# Side-chain swaps in a minibinder for a Mut7-C RNAse domain-containing protein

The surface our binder covers on this Mut7-C RNAse domain-containing protein is made largely of loops, with an exposed methionine and leucine lying among charged side chains. The binder has 66 residues and meets this surface with its second and third helices. None of these binders has been made or assayed: every structure and every effect on binding is computed.

Target sequence: MADRLLLDAMLGKLATYLRMCGYDAAYALDRGIEADDRLLAIADAEDRTLLTRDRQLATRAADSLLLASHDVNEQLRELQDAGYELTLATPPVRCGTCNGHLDAVGADEPTPASVPSPDAESVWQCRDCGQYFWQGSHWDDVAQTLDEL

Starting binder sequence: MLSAKEFYKYSMNRVEEHSEELDEEELEDIRDVLENIKILNKGKTFTVEKAEKIVRILLRKVRAYR

This is the structural model for those sequences.
Amino acid sequence: MADRLLLDAMLGKLATYLRMCGYDAAYALDRGIEADDRLLAIADAEDRTLLTRDRQLATRAADSLLLASHDVNEQLRELQDAGYELTLATPPVRCGTCNGHLDAVGADEPTPASVPSPDAESVWQCRDCGQYFWQGSHWDDVAQTLDEL
Amino acid sequence: MLSAKEFYKYSMNRVEEHSEELDEEELEDIRDVLENIKILNKGKTFTVEKAEKIVRILLRKVRAYR
């Protein structure tokens, strides 16, 4: 199973789900990439499986998965059918926003007021973008979506 | 030069000129991408030429899914 993925511009929601499942899932727009040739070059250079709904683009890539569905839940089912494990990573390992690695925030470390206290519940922070994550309602919503596939 | 918000509005207006040629899923796909570009480029500017290129690319992409 390929564990390094590259998602084209139309698959931004899917990228977030895959990151929350622990996959290294690069997203084209994070890289400022809209053009097919640049996307193919990155997929090849980084040995990533290209995920796309574009049949001709998928044929051009050295390694690709063609997705048929517009809807992200159906796209997740297509990945599951292709053999991808789609369960939330426990503990979280990848930032859903930027694909960076998450580090546990120590119980004594200061956090913004909008973030739960790390001595009250587990909190993680992305090394790359600084965003905080915890297992709140969004996490629970994603877990439910994945359970219902 | 266009702000990220002006880029979004300009680009969506250009896409809407093609609305008779696009179904609802295709319009939603394009809107989602343009919203992501806007969000990811807050504080940056776009030329009109860049916005037009992006619109052309997105129209080609949704047609390629057909």
């Amino acid at each position: 199973m390929a564990d390094r993925l590259l998602l084209d511009a139309m698959l931004g929601k899917l990228a977030t789900y895959l990151r929350m499942c622990g996959y290294d899932a690069a997203y084209a727009l994070d890289r400022g990439i809209e053009a097919d040739d640049r996307l193919l070059a990155i997929a090849d250079a980084e040995d990533r499986t290209l995920l796309t709904r574009d049949r001709q683009l998928a044929t051009r890539a050295a390694d690709s998965l063609l997705l048929a569905s517009h809807d992200v839940n159906e796209q997740l089912r297509e990945l599951q059918d292709a053999g991808y494990e789609l369960t939330l990573a426990t503990p979280p390992v990848r930032c859903g926003t930027c694909n960076g690695h998450l580090d546990a925030v120590g119980a004594d470390e200061p956090t913004p007021a909008s973030v739960p206290s790390p001595d009250a519940e587990s909190v993680w922070q992305c090394r790359d973008c600084g965003q905080y994550f915890w297992q709140g309602s969004h996490w629970d919503d994603v877990a439910q979506t994945l359970d219902e596939l | 030069m266009l702000s990220a918000k002006e880029f979004y509005k300009y680009s969506m207006n250009r896409v809407e000129e093609h609305s008779e040629e696009l179904d609802e899923e295709e319009l939603e796909d394009i809107r989602d991408v343009l919203e992501n570009i806007k969000i990811l480029n807050k504080g940056k500017t776009f030329t009109v030429e860049k916005a037009e290129k992006i619109v052309r690319i997105l129209l080609r992409k949704v047609r390629a899914y057909r």

At the start, binder residues Asp29, Val33, Lys61 and Tyr65 surround the target's Met10, while Ile37 and Leu40 rest on the target's Leu29. Salt bridges reach the target's Lys13, Glu34, Asp36 and Arg53. Every swap is made in the binder, and each variant is compared with the best design so far, which we call the reference.

## Glu25 to Asn and Arg60 to Tyr

Glu25, in the second helix, lies against the target's His70; Arg60, in the third, has no steady partner. Does this variant bind more or less avidly than the reference?

Prediction: Less avidly, so the reference stays. Asn25 still meets His70, and Tyr60 only grazes the target's Asp36. Losing a positive charge near acidic target residues may hurt, but the contacts show no clear cause.

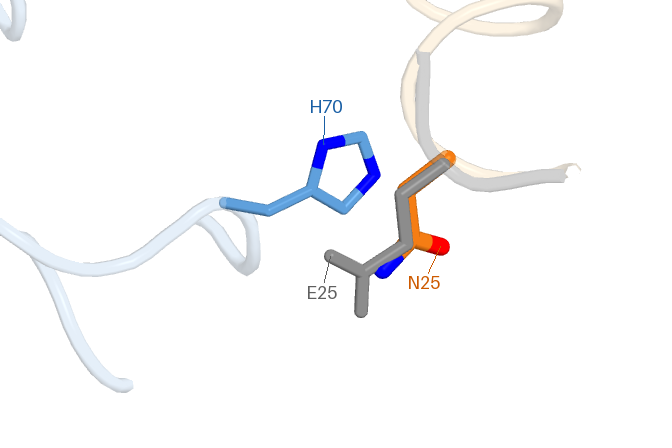
Glu25 to Asn beside the target's His70, with the old side chain gray, the new one orange and target residues blue. Here and below, any dashes link polar atoms that lie close in one sampled model; only those that persist from model to model count as bonds in the text.

## Asn36 to His

Asn36, in the second helix, hydrogen-bonds to the target's Tyr27. Is complex formation favoured or disfavoured by histidine here?

Prediction: Favoured, and His36 is carried forward. The binder shifts, and the ring settles against the target's Gly12, Lys13 and Thr16, hydrogen-bonding to the Gly12 backbone and to Thr16. Histidine offers both a flat face and polar nitrogens, which probably suits this partly polar helical site.

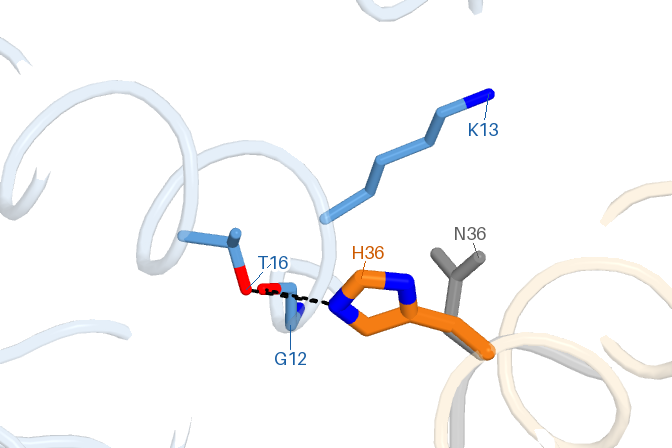
Asn36 to His near the target's Gly12, Lys13 and Thr16, with the old binder laid onto the new pose.

## Ile30 to Val

Ile30, in the second helix, just brushes the target's Met10. How does trimming it to valine affect the thermodynamic favourability of binding?

Prediction: It is essentially unaffected, and we keep Ile30. Valine brushes Met10 too, so the missing methyl group presumably contributed little.

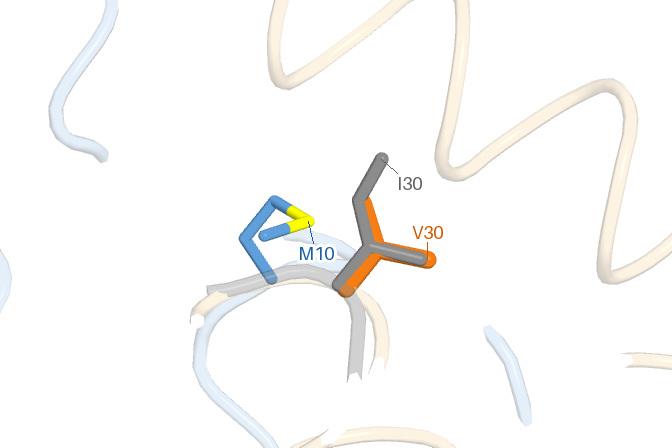
Ile30 to Val beside the target's Met10.

## Ile54 to Phe and Lys61 to Arg

In the third helix, Ile54 now rests on the target's Leu29. Lys61 touches the target's Met10 and forms salt bridges with its Asp8 and Asp36. Do these swaps sacrifice binding strength?

Prediction: No, modelled strength improves, and both are kept. Phe54 stays on Leu29. Arg61 lies along the target's Asp8, Ala9 and Met10 and bridges its Asp36 and Asp54, while binder Tyr65 gains a hydrogen bond to Asp8. Arginine's broad charged tip may suit the clustered acids, and the phenyl ring may cover the leucine better; we cannot divide the credit.

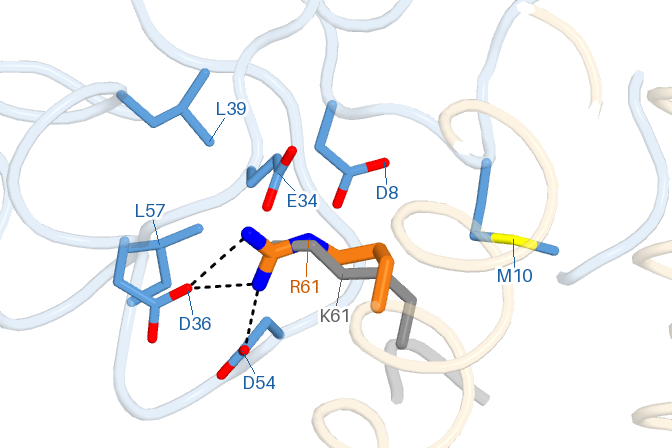
Lys61 to Arg among target residues including Asp8, Met10, Asp36 and Asp54.

## Ala64 to Asn and Tyr65 to Arg

At the end of the third helix, Ala64 grazes the target's Asp54. Tyr65 hydrogen-bonds to the target's Asp8 and lies against its Met10, Arg53 and Asp54. Which binds more strongly, variant or reference?

Prediction: The reference, which we retain. Asn64 hydrogen-bonds to Asp54, but Arg65 gives up Asp8 and Met10 and sits close to the positive Arg53. The pose shifts, and binder His36 loses its bond to the target's Thr16. Repulsion and lost ring packing are plausible causes.

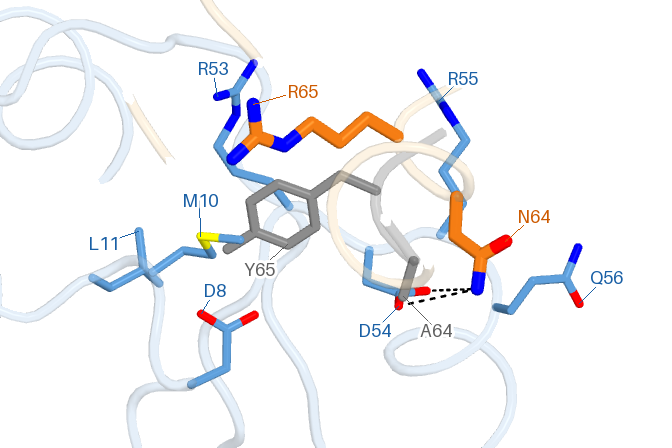
Tyr65 to Arg and Ala64 to Asn, with target residues including Asp8, Met10, Arg53 and Asp54.

## Glu25 to Asn and Ala64 to Leu

Glu25 now hydrogen-bonds to the target's His70, and Ala64 is just within reach of the target's Asp54. Can you tell whether this variant binds less or more avidly?

Prediction: About equally avidly; the reference stands. Asn25 touches His70 without the hydrogen bond, and Leu64 only skims the target's Asp36 and Asp54. That bond seems dispensable, which hints that Tyr60 was the trouble in the earlier pairing, though the reference has since changed.

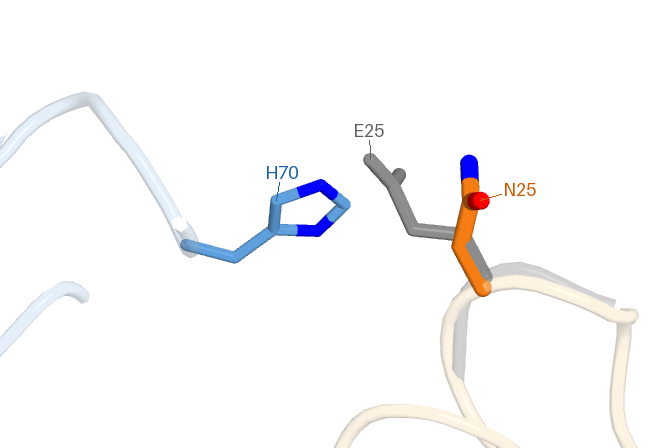
Glu25 to Asn next to the target's His70.

## Arg56 to Asn

Arg56, in the third helix, forms a salt bridge with the target's Glu34. Does asparagine favour or disfavour complex formation?

Prediction: Neither, so Arg56 remains. The shorter, neutral side chain hardly reaches Glu34. Exposed salt bridges often yield little because water competes for both charges, which may apply here.

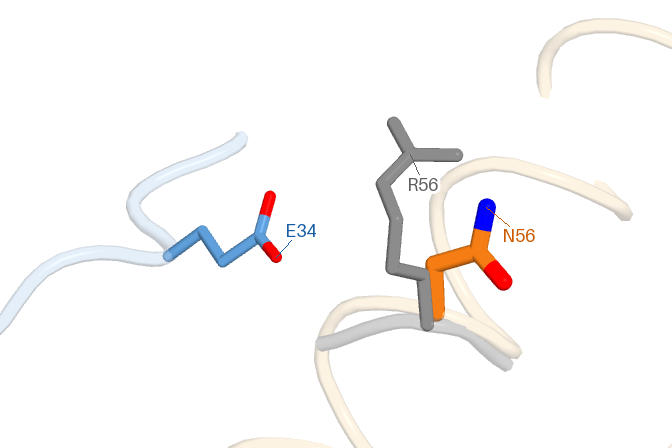
Arg56 to Asn beside the target's Glu34.

## Ala64 to Lys and Tyr65 to Gln

Ala64 makes little contact, whereas Tyr65 spans the target's Asp8, Met10, Arg53 and Asp54. What happens to the thermodynamic favourability of binding?

Prediction: It barely moves, and neither swap is adopted. Lys64 forms a salt bridge with the target's Asp36. Gln65 leaves Met10 but hydrogen-bonds to Asp8 and Arg53. These polar contacts may make up for the missing ring.

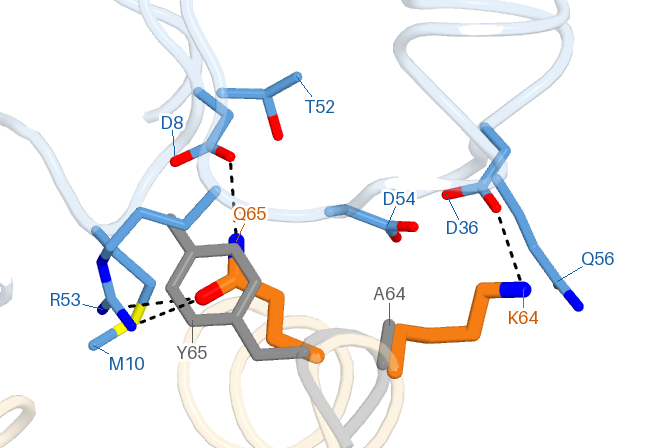
Tyr65 to Gln and Ala64 to Lys, with target residues including Asp8, Asp36, Arg53 and Asp54.

## Ala64 to His and Tyr65 to Lys

Again we replace the alanine near the target's Asp54 and the tyrosine bonded to its Asp8. Is binding strength sacrificed?

Prediction: Yes, computed strength falls, and the reference stays. His64 hydrogen-bonds to the target's Asp36, but Lys65 loses Asp8 and Met10 and approaches the target's Arg53. Both positive replacements at 65 accompany losses while neutral glutamine does not, suggesting repulsion, although position 64 changes each time.

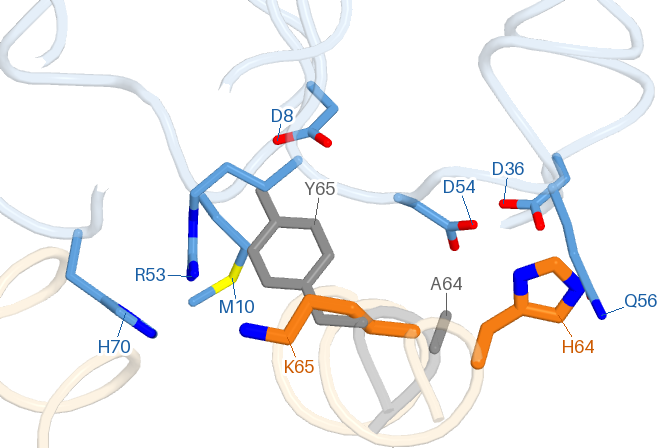
Tyr65 to Lys and Ala64 to His, with target residues including Asp8, Met10, Asp36 and Arg53.

## Arg56 to Lys and Val62 to Phe

Arg56 pairs with the target's Glu34, and Val62, further along the third helix, sits on the target's Met10. How does this variant rank against the reference?

Prediction: The reference is expected to bind far more strongly and is retained. Lys56 keeps the salt bridge and Phe62 still meets Met10, but hydrogen bonds vanish from binder Tyr65 to target Asp8 and from binder Asp29 to target His70. Since position 56 tolerates even asparagine, crowding by the phenyl ring is the likelier cause.

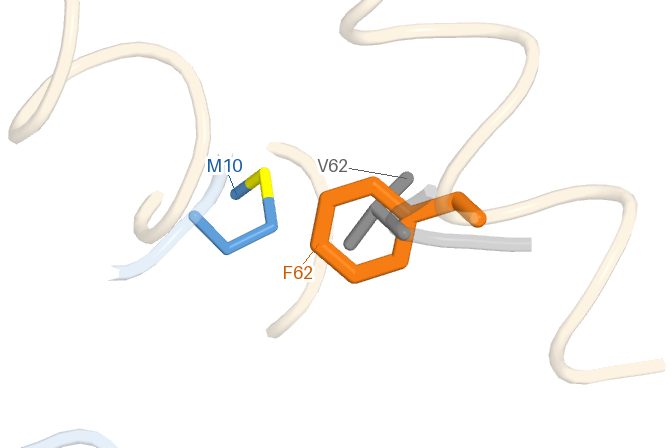
Val62 to Phe against the target's Met10.

## Leu40 to Ile and Lys53 to Leu

Leu40, in the second helix, now touches the target's Thr97; Lys53, in the third, touches its Gly32 and Glu34. Is the variant a more or a less avid binder?

Prediction: More avid, and it becomes the reference. Ile40 stays against Thr97 and adds a hydrogen bond from its backbone. Leu53 hardly contacts the target, but binder Arg56 and Arg60 settle onto the target's Glu34 and Ala35, respectively. Better seating at either site could explain the gain.

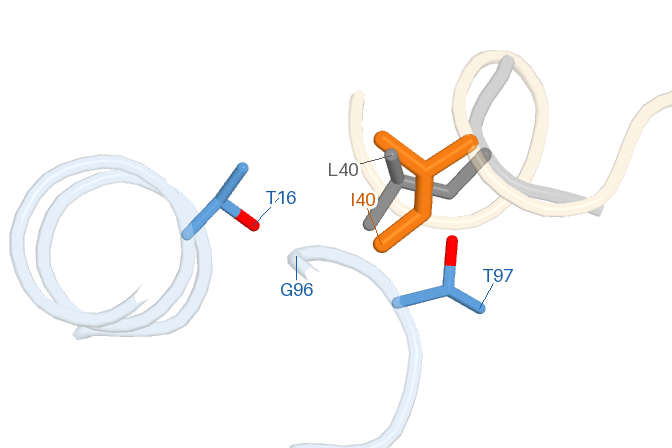
Leu40 to Ile near the target's Thr16, Gly96 and Thr97.

## Lys38 to Ala and Arg60 to Lys

Lys38, in the second helix, has no lasting target contact, while Arg60 lies on the target's Glu34 and Ala35. Is complex formation helped or hindered?

Prediction: Neither; the reference is unchanged. Ala38 also stays clear of the target, and Lys60 only skims that acidic loop. Keeping the positive charge may be enough.

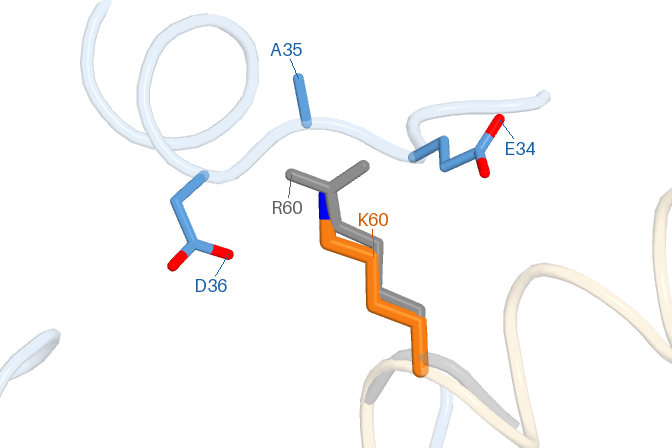
Arg60 to Lys beside the target's Glu34, Ala35 and Asp36.

## Met1 to Gln and Arg60 to Lys

Met1, at the binder's tip, has no steady partner, and Arg60 rests on the target's Glu34 and Ala35. Does binding become more or less thermodynamically favourable?

Prediction: It stays about level, so neither swap is kept. Gln1 finds no partner either. Lys60 this time hydrogen-bonds to the backbone of Glu34, apparently an even trade for arginine's packing.

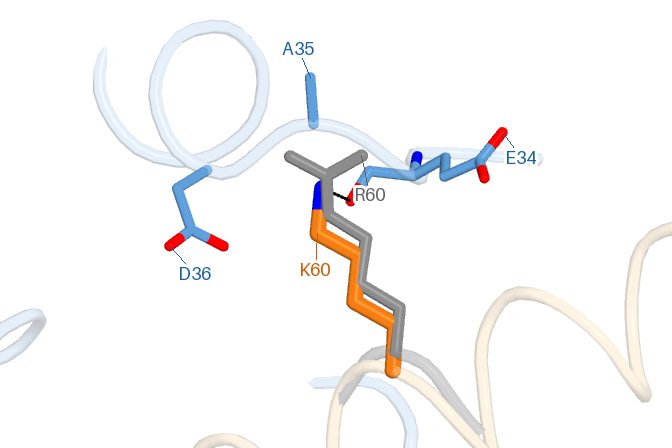
Arg60 to Lys near the target's Glu34, Ala35 and Asp36.

## Ile39 to Tyr and Arg60 to Lys

Ile39, in the second helix, makes no regular contact with the target; Arg60 touches its Glu34 and Ala35. Does this pairing cost binding strength?

Prediction: No, modelled strength is preserved, and the reference holds. Tyr39 just reaches the target's His138, and Lys60 brushes the acidic loop. Such glancing contacts probably bury too little surface to matter.

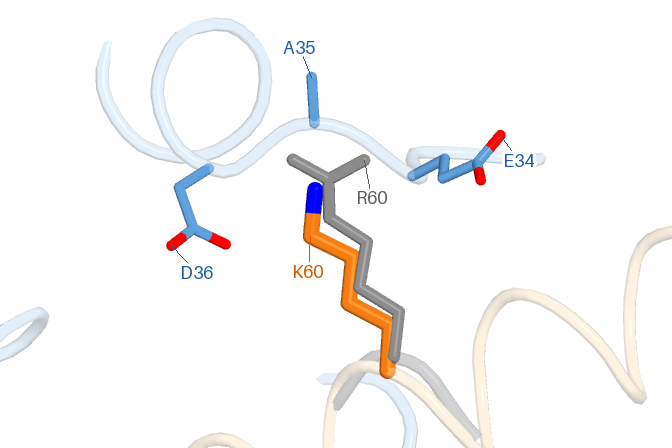
Arg60 to Lys alongside the target's Glu34, Ala35 and Asp36.

## Ile40 to Arg and Ile57 to Leu

Ile40 holds the target's Thr97, and Ile57, in the third helix, nestles against its Leu29, Gly32, Ile33 and Glu34. Which is the stronger binder, variant or reference?

Prediction: The reference, so both isoleucines stay. Arg40 bonds to Thr97 and reaches the target's Thr16 and Gly96, while Leu57 keeps the same neighbours. However, binder Lys44 loses its hydrogen bond to the target's Gln131, and binder Arg56 and Arg60 loosen their packing. Either new shape may disturb the fit nearby.

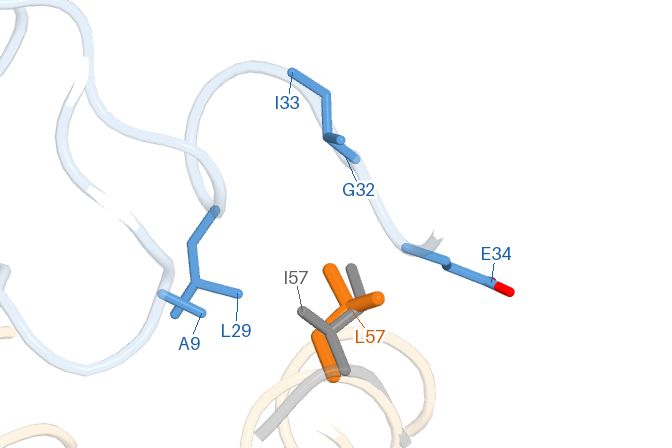
Ile57 to Leu among the target's Ala9, Leu29, Gly32, Ile33 and Glu34.

## Glu25 to Gly and His36 to Phe

Glu25 hydrogen-bonds to the target's His70, and His36 to its Gly12 backbone and Thr16. Would you expect more or less avid binding?

Prediction: Less avid; we keep the reference. Gly25 loses His70, and Phe36 occupies the histidine's site without its hydrogen bonds. Bonds to the target's Thr97 and Gln131 also disappear. The missing ring nitrogens may matter, but so may glycine's tendency to loosen a helix.

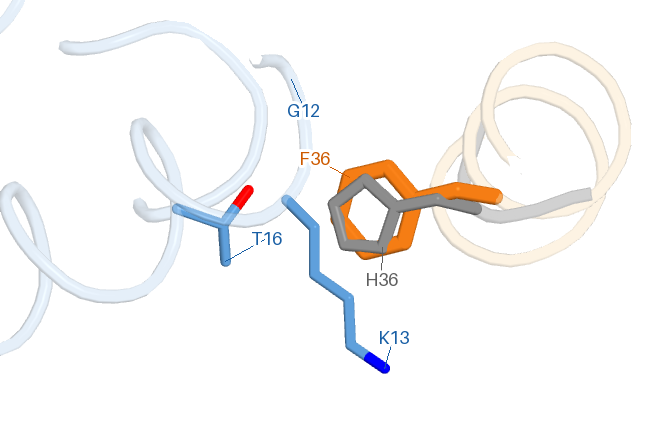
His36 to Phe against the target's Gly12, Lys13 and Thr16.

## Phe54 to Trp

Phe54 rests on the target's Leu29. Does a larger ring favour or disfavour complex formation?

Prediction: It is strongly disfavoured, and Phe54 stays. Trp54 touches Leu29 and the target's Glu34, but the binder shifts, pulling its His36 off the target's Lys13 and breaking the bond to Thr16. The indole is probably too bulky for the original pose.

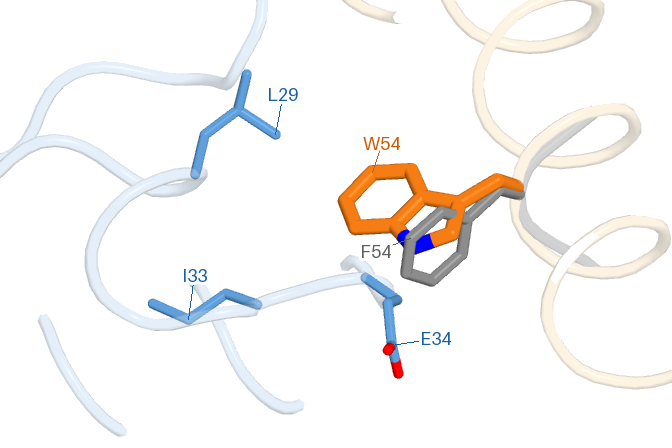
Phe54 to Trp near the target's Leu29, Ile33 and Glu34, with the old binder laid onto the new pose.

## Arg60 to Lys and Ala64 to Ser

Arg60 lies on the target's Glu34 and Ala35, and Ala64 grazes its Asp54. How is the thermodynamic favourability of binding affected?

Prediction: It hardly changes, and the reference stands. Lys60 touches Glu34, and Ser64 hydrogen-bonds to Asp54. A bond at this edge may do little more than replace one to water.

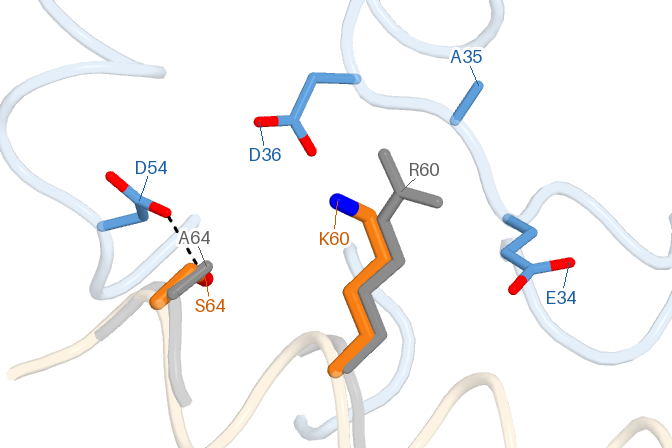
Arg60 to Lys and Ala64 to Ser with the target's Glu34, Ala35, Asp36 and Asp54.

## What this target wants from a binder

The best design carries His36, Ile40, Leu53, Phe54 and Arg61. It is predicted to bind far better than the starting binder, with a confidently modelled interface.

Final binder sequence: MLSAKEFYKYSMNRVEEHSEELDEEELEDIRDVLEHIKIINKGKTFTVEKAELFVRILLRRVRAYR

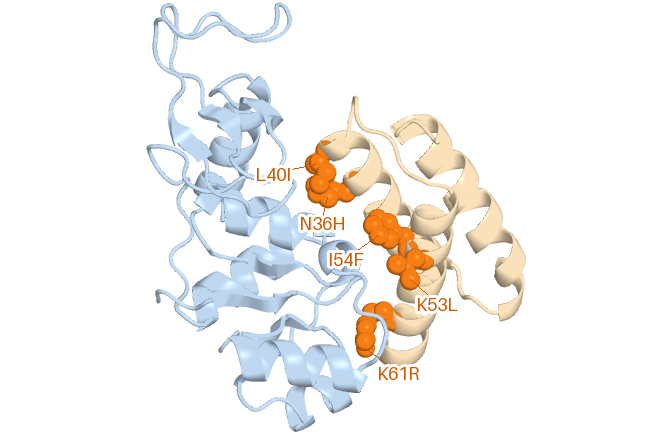
The whole final complex, with the target pale blue, the binder pale orange and side chains that differ from the start as orange spheres.

The predictions favor a nonpolar centre of well-judged size: binder Ile30, Val33 and Val62 around the target's Met10, and binder Phe54, Ile57 and Leu58 over its Leu29. Avoid tryptophan at 54 and, less certainly, phenylalanine at 62.

Around that centre, they favor matched polar groups. Binder position 36 suits a ring that can hydrogen-bond to the target's Gly12 and Thr16, and His36 is the only gain traced to a single swap. Binder Arg61 fits the target's aspartates, Asp29 pairs with its Arg53 and His70, and Ile40, introduced with Leu53, holds its Thr97. Binder position 65 prefers a neutral side chain that bonds to the target's Asp8; avoid positive charge there, next to the target's Arg53.

Finally, the predictions accept arginine or lysine at binder position 60 and are largely indifferent to the changes tried at 1, 38 and 39. Extra bonds at the rim, as at 64, bring no evident gain, so judge a swap by what happens to the whole interface as well as by the contacts it adds.